The target is the virus tail fibre assembly protein lambda gpK, from Pseudomonadota.

Target sequence: MSYFYSKTTGGFYPEAMKSDYPDWPADAIPVKDSDYEQLFEGQAKGKIITANESGYPVLSDPPPPTQEQLLAAAEYKRSKLMAEATQTIDTLQDAVDLDMATDDEKQSLASWKKYRVLLSRVDCTKPTWPERPD

Starting minibinder sequence: GTITINVKVKNVEDDDVVKVEAKVLSDDGKVEVIIIKDPDYRIEGVKVTVDGKDTIYPVTFVDSPDGQVSIIQFTPPKDDVTVDITLKFAN

The predicted pose of the binder on its target:
């Protein structure tokens, strides 16, 4: 299937479906099939698709991640690790509370509690991740 | 003016393997989708389509250094969009 690209909308439009678009972009230009394939292969490898000065789509290097993006990623990672630690601690704590814990489980409980404390103190603007127990 | 963003993740055994958050950024109106995934999965493809049309919108995405977080951004049309994310188990 051949595609057209519009710099104005940023979209790729299938030529075969042109009659289905009451608002087909006036600036849409045809994209060579080989270029279309290379563009999306490049996007899958982390490149971005931008319009050149003629309005034709080309691959470019992505910008570096912003501090906001890195912060969001770190906060989400900390939240996931906190939840994992809590689930593990709850199980080990139950075994201790019921006098069913082995010596290894008691030691593991202490390690996971320390890990969770360290996780809670991670500065997500400059994250340094504590080593996961076991 | 509200845009609905539907995110669909494919090629995972369990929805719990992937956590997804999508929002519209207030500064420039871009859509941001944050994906937490097992680092053994890679993003094979991302397709943004307008609801009810076959138009494909390219995206940008950035991976965290540990491969667990992917941040996807694109400029939305003024219509509802679907974000189809295809993962592939790397090994």
């Amino acid at each position: 299937m051949s595609y057209f690209y519009s710099k104005t909308t940023g979209g790729f439009y299938p030529e075969a479906m042109k009659s289905d678009y009451p608002d087909w972009p006036a600036d849409a230009i045809p994209v060579k099939d080989s270029d279309y394939e290379q563009l999306f292969e490049g996007q899958a490898k982390g490149k971005i698709i931008t319009a050149n000065e003629s309005g034709y789509p080309v691959l470019s290097d992505p910008p570096p991640p912003t501090q906001e993006q890195l912060l969001a990623a770190a906060e989400y990672k900390r939240s996931k690790l906190m939840a994992e630690a809590t689930q593990t601690i709850d199980t080990l704590q139950d075994a201790v509370d019921l006098d069913m814990a082995t010596d290894d489980e008691k030691q593991s409980l202490a390690s996971w509690k320390k890990y969770r404390v360290l996780l809670s103190r991670v500065d997500c603007t400059k994250p340094t991740w504590p080593e996961r127990p076991d | 003016g509200t845009i609905t963003i539907n995110v669909k993740v494919k090629n995972v055994e369990d929805d719990d393997v992937v956590k997804v958050e999508a929002k519209v950024l207030s500064d420039d109106g871009k859509v941001e989708v944050i994906i937490i995934k097992d680092p053994d999965y890679r993003i094979e493809g991302v397709k943004v389509t307008v609801d009810g049309k076959d138009t494909i919108y390219p995206v940008t995405f950035v991976d965290s250094p540990d491969g667990q977080v992917s941040i996807i951004q694109f400029t939305p049309p003024k219509d509802d969009v679907t974000v189809d994310i295809t993962l592939k188990f790397a090994n």

All structures and binding effects described here come from computation, and none has been measured.

Round 1 changes the binder's Glu44 to Gln, in strand 4, and loop residue Thr55 to Glu. Computed binding goes down sharply. Glu44 only grazes the target's Ala44, whereas Thr55 lies against target Gly11 and Tyr13 and hydrogen-bonds to target Tyr21 through both backbone and side chain. The variant has no reliable docked position. Losing the well-connected threonine is the likelier cause, though the pair does not isolate it.

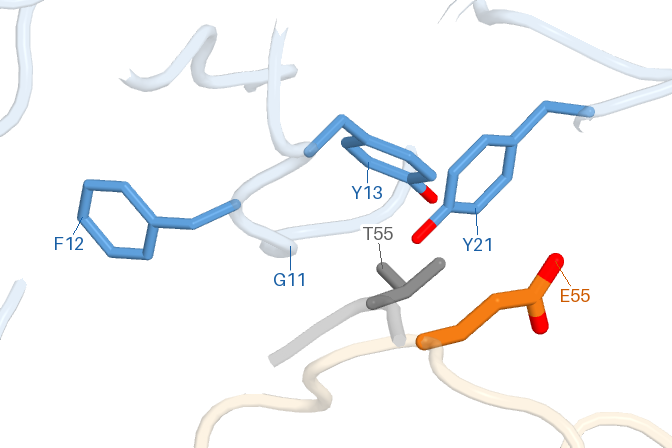
Thr55 to Glu beside target Gly11, Phe12, Tyr13 and Tyr21, with the old side chain in gray, the new one in orange and the target's residues in blue. Dashes in these pictures mark polar contacts in a single prediction; some don't hold up in repeat predictions, and the text doesn't count them.

Round 2 changes only Thr55 to Lys, which is predicted to weaken binding greatly. Again the model cannot place the binder with confidence. Threonine offers a hydroxyl and a methyl close to the backbone, and a long, charged lysine probably cannot reproduce that compact fit among the target's Gly11, Tyr13 and Tyr21.

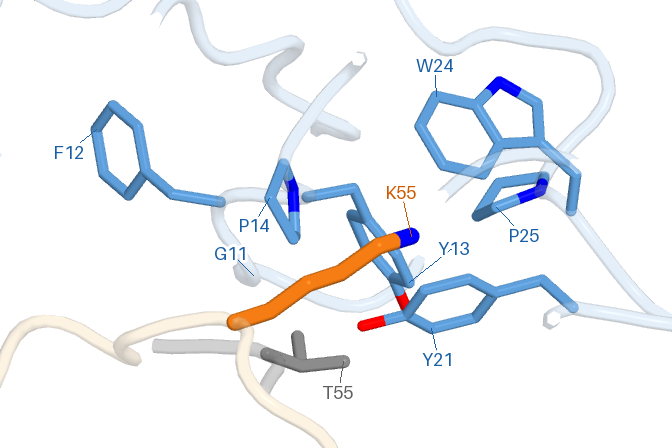
Thr55 to Lys, overlaid on the incumbent's pose, near target Gly11, Tyr13 and Tyr21.

Round 3 pairs Ile56 to Tyr with Val59 to His, both in the same binder loop. The variant is predicted to bind worse. In the incumbent, Ile56 rests on target Tyr3 and Phe40 and shares a backbone hydrogen bond with Phe12, while Val59 leans on target Gln43 and bonds to it through its backbone. No dependable pose emerges with the two rings in place, and either might crowd the loop.

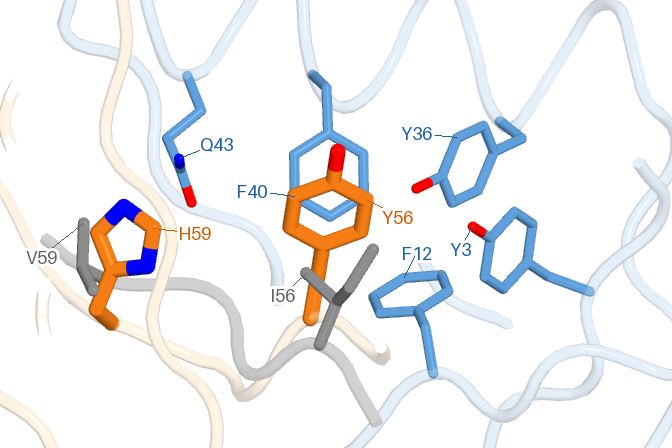
Ile56 to Tyr and Val59 to His, overlaid on the incumbent's pose, with target Tyr3, Phe12, Phe40 and Gln43.

In round 4, the loop substitutions Asp54 to Val and Val59 to Ile are expected to reduce affinity. Asp54 sits against the target's Pro14, and Val59 against its Gln43. One change removes a charge and the other adds a single carbon, but the variant's placement is too uncertain to show which matters.

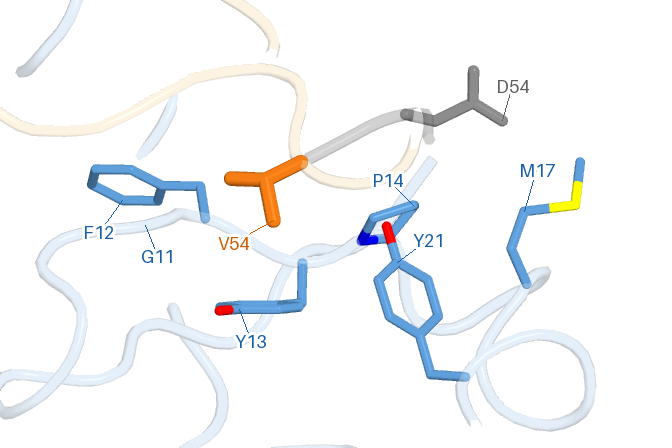
Asp54 to Val, overlaid on the incumbent's pose, near target Pro14, Met17 and Tyr21.

Round 5 combines Ala22 to Gly, in strand 2, with Ile56 to Val, and computed binding goes up. Binder position 22 has no lasting target contact before or after. Val56 keeps the packing on target Tyr3 and Phe40 and the backbone bond to Phe12, and the backbone of binder Lys53 gains a hydrogen bond to target Tyr21. A smaller branched side chain may let the loop settle more comfortably, although the glycine could also contribute. This variant becomes the incumbent.

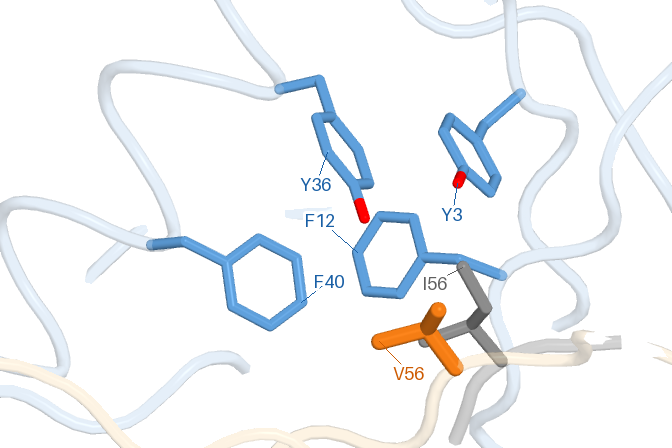
Ile56 to Val among target Tyr3, Phe12, Tyr36 and Phe40.

Round 6 changes loop residue Gln68 to Glu and Val69 to Ala, in strand 6. Together they are predicted to weaken binding. Gln68 just brushes the target's Lys77, and Glu68 forms a salt bridge with target Lys80. Ala69, however, gives up the valine's packing on target Ala73 and Lys77. The lost nonpolar contact with this helix plausibly outweighs the new charge pair.

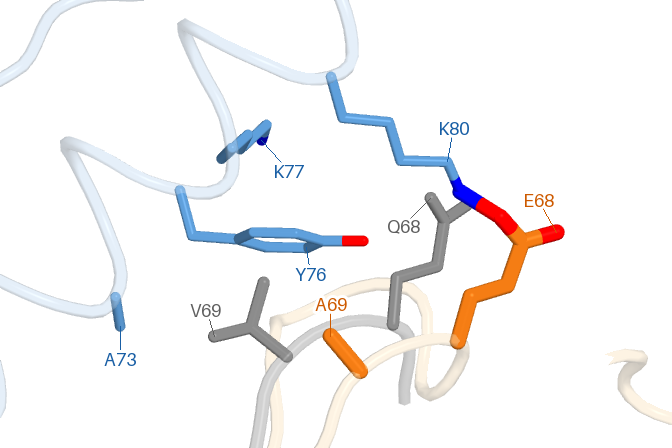
Val69 to Ala and Gln68 to Glu facing target Ala73, Tyr76, Lys77 and Lys80.

Round 7 makes one substitution in strand 6, Gln73 to Glu, which is expected to enhance affinity. The glutamine hardly reaches the target's Gln69, but the glutamate hydrogen-bonds to it. A carboxylate is a good acceptor for an amide, which probably explains the gain. Elsewhere, binder Asp54 picks up contact with target Pro14, while binder Val46 loses its backbone bond to Gln43 and binder Lys53 lets go of Tyr21. Glu73 is carried forward.

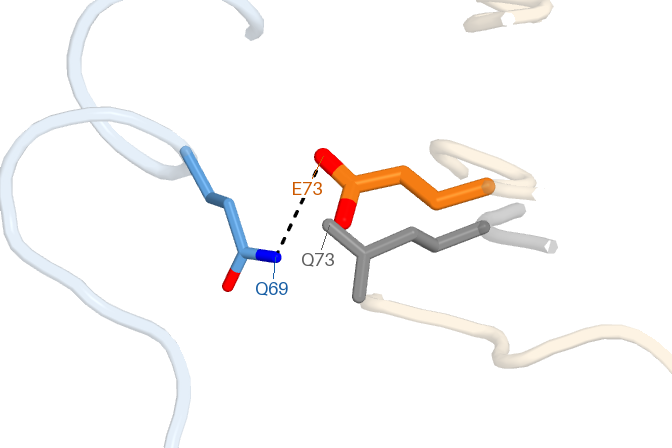
Gln73 to Glu next to target Gln69.

Round 8 tries Val59 to Tyr with Val69 to Leu, and computed binding drops steeply. Tyr59 retains both the backbone bond and the packing with target Gln43. Leu69 still meets target Ala73 but no longer Lys77. Larger side chains may fit these valine sites poorly, yet the contacts alone do not account for so large a loss.

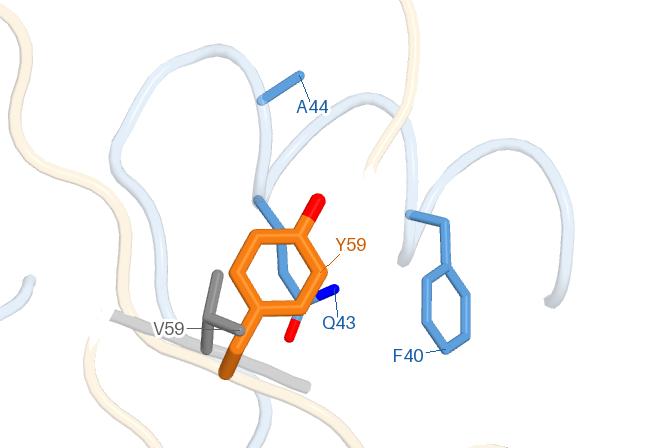
Val59 to Tyr near target Phe40, Gln43 and Ala44.

For round 9, the binder takes Glu44 to Arg and Glu73 to Leu, and it is predicted to bind worse. Arg44 stays at the fringe of the target's Ala44, as the glutamate does. Leu73 has no polar side-chain group, so the hydrogen bond to target Gln69 dwindles to a glancing touch. That fits the lesson of round 7, although the charge reversal at position 44 may share the cost.

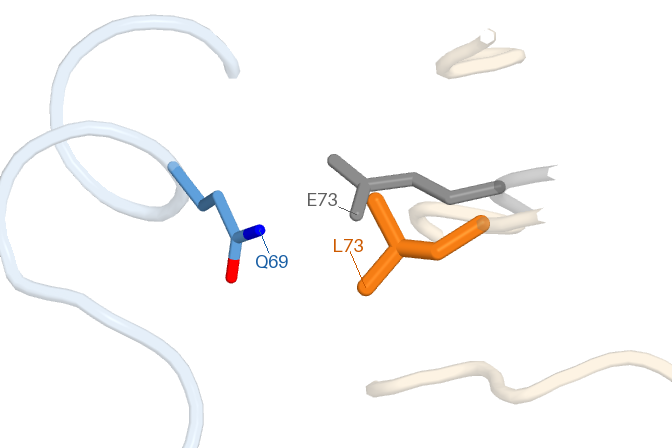
Glu73 to Leu next to target Gln69.

Round 10 substitutes Glu21 to Ile, in strand 2, and Glu44 to Ile. Computed binding is essentially unchanged. Ile21 lies on the target's Tyr76 just as Glu21 does, and Ile44 remains marginal to target Ala44. Neither binder position seems to depend on its charge, and added hydrophobicity brings no evident benefit. The incumbent stays.

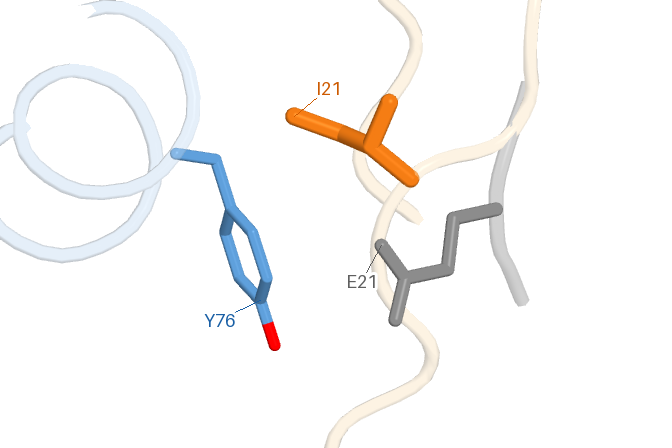
Glu21 to Ile against target Tyr76.

Round 11 brings Ile34 to Glu, in strand 3, together with Thr55 to Met. The pair is expected to reduce affinity severely, and no trustworthy pose is found. Glutamate puts a charge where isoleucine covers the ring of target Tyr76, and methionine lacks the hydroxyl that bonds to target Tyr21. Either could be damaging.

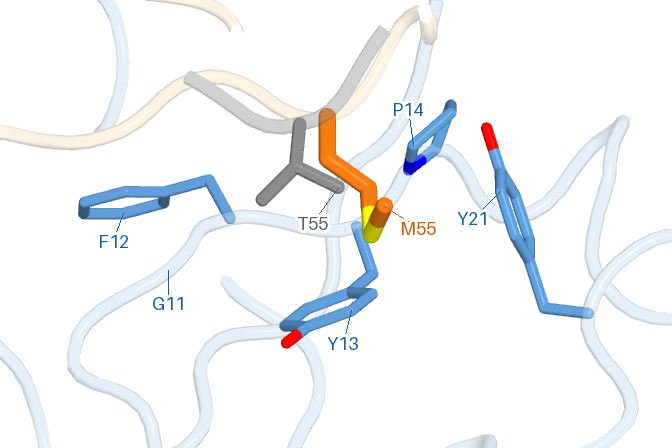
Thr55 to Met near target Gly11, Tyr13 and Tyr21.

In round 12, Thr55 to Leu and its loop neighbor Tyr57 to Asp are predicted to weaken binding greatly. The variant's position on the target is unresolved. Aspartate removes the flat ring that lies over target Gly10 and Gly11, and leucine removes the threonine's hydroxyl. Acidic, basic and nonpolar replacements for Thr55 have now all accompanied large losses, suggesting that both its size and its hydrogen bonding matter.

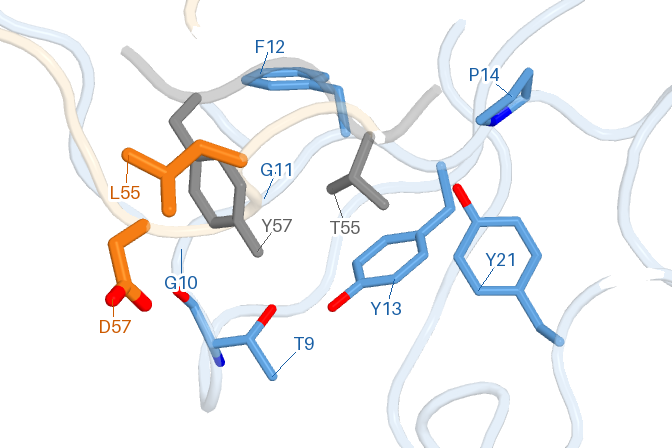
Thr55 to Leu and Tyr57 to Asp, overlaid on the incumbent's pose, with target Gly10, Gly11, Tyr13 and Tyr21.

Round 13 changes Val46 to Ala, in strand 4, and Asp54 to Glu, leaving predicted affinity about where it was. Binder position 46 skims target Phe40 and Gln43 with either side chain. Glu54 keeps both the negative charge and the packing on target Pro14 and Met17, so the site appears to have room for a longer acid. Neither substitution is kept.

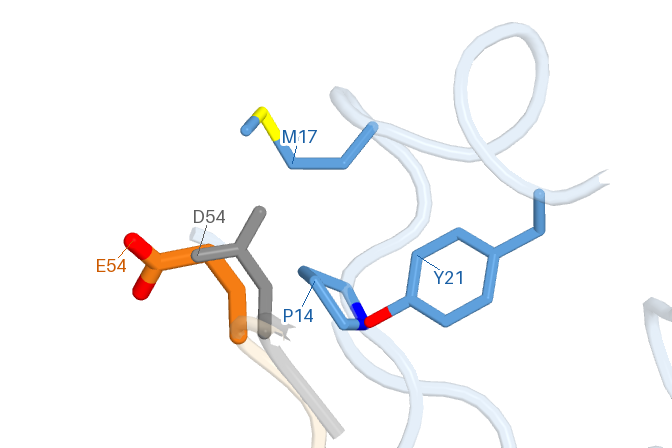
Asp54 to Glu beside target Pro14, Met17 and Tyr21.

With Asp54 to Tyr and Glu73 to Asn in round 14, computed binding goes down. Tyr54 still rests on target Pro14 and Met17, but the shorter, neutral Asn73 loses the hydrogen bond to target Gln69. Binder Val46 regains its backbone bond to Gln43 and binder Val56 regains contact with Tyr3, without making up the difference. The missing glutamate is a reasonable suspect, though Tyr54 cannot be cleared.

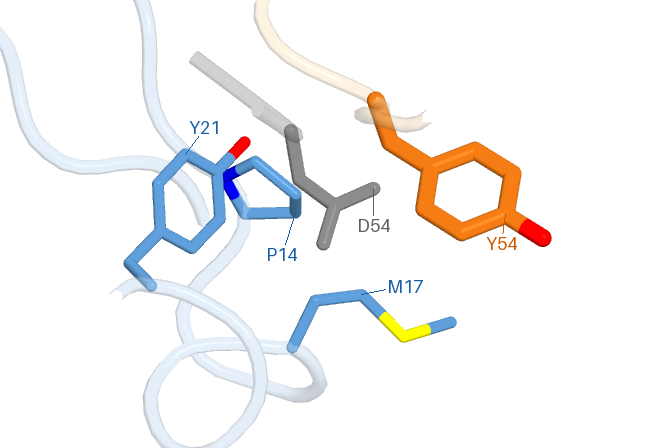
Asp54 to Tyr beside target Pro14, Met17 and Tyr21.

Round 15 tests Val59 to Ala alone, and the variant is predicted to bind worse. The backbone bond to target Gln43 survives, but the side-chain packing there disappears, as does the contact of binder Thr55 with Gly11. Binder Lys47, Lys53 and Ile71 make new contacts with target Phe40, Tyr21 and Ala72, respectively. These apparently do not replace the support that valine's two methyl groups give the loop.

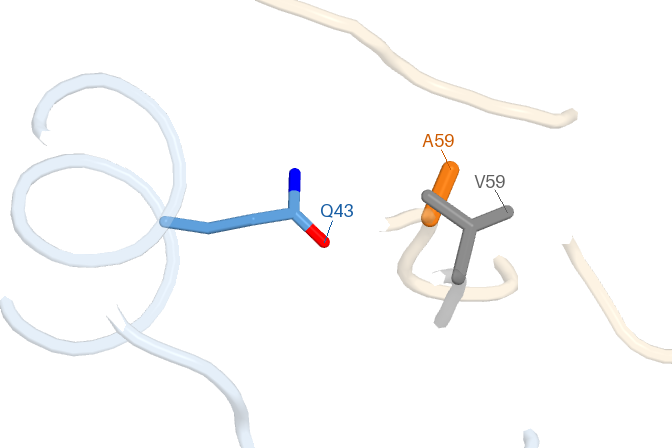
Val59 to Ala against target Gln43.

Round 16 introduces Glu44 to Asp and Val69 to Ile, which are expected to reduce affinity. Asp44 remains peripheral, and Ile69 keeps the contacts with target Ala73 and Lys77. The differences lie farther away: binder residues 21 to 23 gain contacts with target Tyr76 and Lys80, while binder Thr55 loses its packing on Gly11 and Val59 its packing on Gln43. The bulkier isoleucine may shift the binder at the loop's expense, but the cause is not isolated.

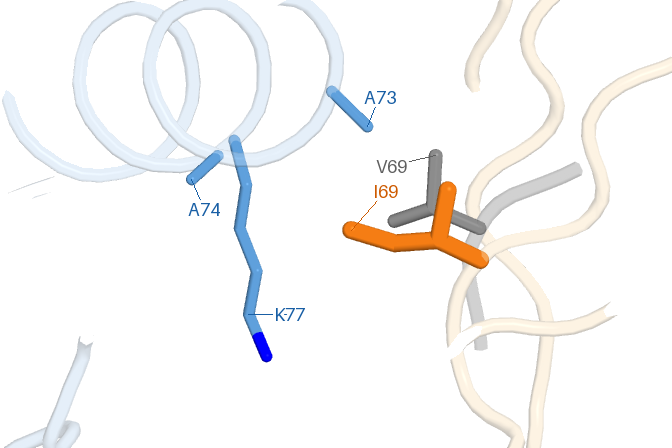
Val69 to Ile facing target Ala73, Ala74 and Lys77.

Round 17 makes Lys19 to Ser, in strand 2, and Ile34 to Leu. The pair is predicted to strengthen binding. Lys19 scarcely meets target Tyr76, whereas Ser19 hydrogen-bonds to Tyr76 and Lys80, with a further backbone bond to Tyr76. Leu34 covers target Ala72 as well as Tyr76. Binder Val20 also gains a backbone bond to Tyr76, and binder Pro65 meets target Leu70. Removing a long, positive side chain near Lys80 may let the strand approach while leucine fills more of the helix surface. Both substitutions join the incumbent.

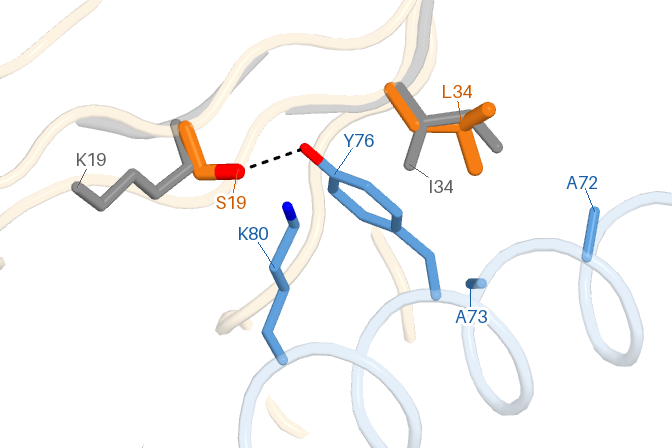
Ile34 to Leu and Lys19 to Ser around target Ala72, Ala73, Tyr76 and Lys80.

Round 18 changes the binder's Glu21 to Trp and loop residue Pro65 to Tyr. Computed binding falls a long way. Tyr65 trades the proline's packing on target Leu70 for a hydrogen bond to that residue's backbone and contacts with Ala73 and Ala74. Trp21 loses steady contact with the target, the backbone bonds from binder Ser19 and Val20 to Tyr76 break, and binder Leu34 leaves Ala72. Binder Val46 recovers its bond to Gln43, but the large rings seem to pry strand 2 off the helix.

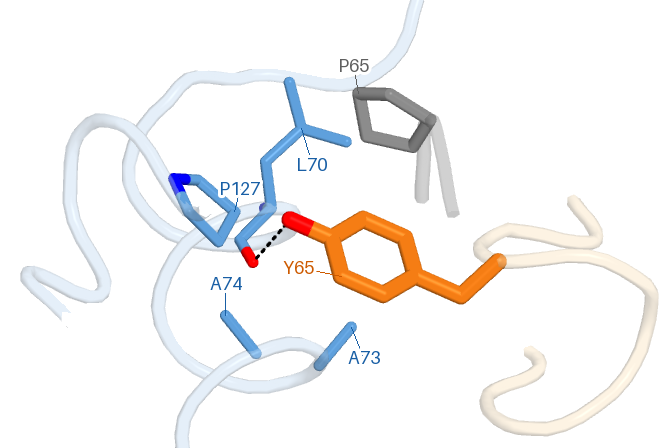
Pro65 to Tyr, with the incumbent overlaid on the new pose, near target Leu70, Ala73, Ala74 and Pro127.

Round 19 combines Ile36 to Leu, in strand 3, with Gln68 to Asp, and is expected to enhance affinity. Leu36 preserves the packing on target Tyr76, Lys77 and Lys80. Gln68, which by now hydrogen-bonds to Lys77, gives way to an aspartate that lies against that lysine and forms a salt bridge with it. The side chain of binder Ser19 loses its bond to Tyr76. The charge pair is a plausible source of the gain, though leucine's shape may help too. Both substitutions are kept.

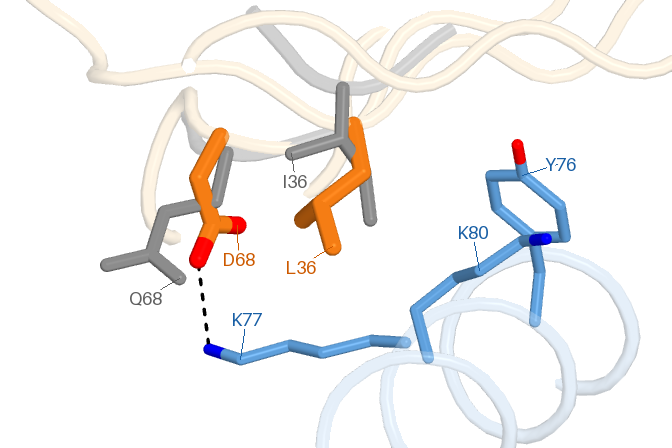
Ile36 to Leu and Gln68 to Asp facing target Tyr76, Lys77 and Lys80.

The round 19 design is the best overall. It carries Ser19, Gly22, Leu34, Leu36, Val56, Asp68 and Glu73, has a confidently modelled interface, and is predicted to bind far better than the starting design.

Final sequence: GTITINVKVKNVEDDDVVSVEGKVLSDDGKVEVLILKDPDYRIEGVKVTVDGKDTVYPVTFVDSPDGDVSIIEFTPPKDDVTVDITLKFAN

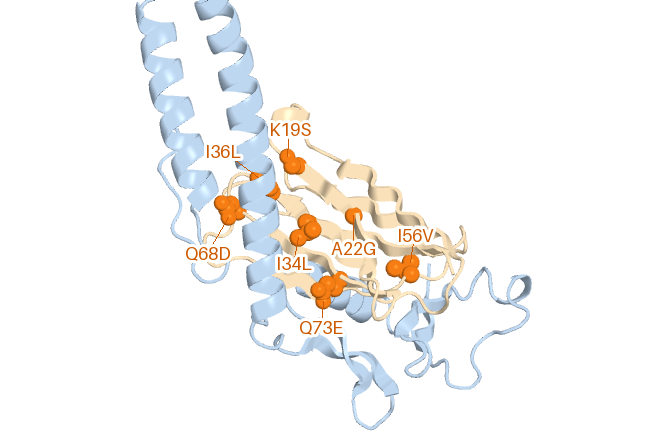
The final complex, with the target in pale blue, the binder in pale orange and side chains that differ from the start as orange spheres.

The predictions favor a binder that holds two regions of this target. The first takes compact side chains along the binder loop from 54 to 59: Thr55 bonded to target Tyr21, Val56 on Phe40 with its backbone paired to Phe12, and Val59 on Gln43. Binder position 54 accepts either acid beside target Pro14 and Met17, while binder Tyr57 and Pro58 cover target Gly11, Phe12 and Ile49.

The second is the target helix from Gln69 to Lys80. Here the predictions favor binder Leu34, Leu36 and Val69 for nonpolar packing, and a small Ser19 in a strand whose backbone bonds to target Tyr76. Acids suit the polar partners, with binder Asp66 and Asp68 at target Lys77 and binder Glu73 at target Gln69.

The predictions argue most strongly against replacing Thr55, and also against trimming Val59. On the evidence of paired substitutions, it also seems best to avoid enlarging Val59, resizing Val69, losing the acid at 73, or placing large rings at binder positions 21, 56 and 65.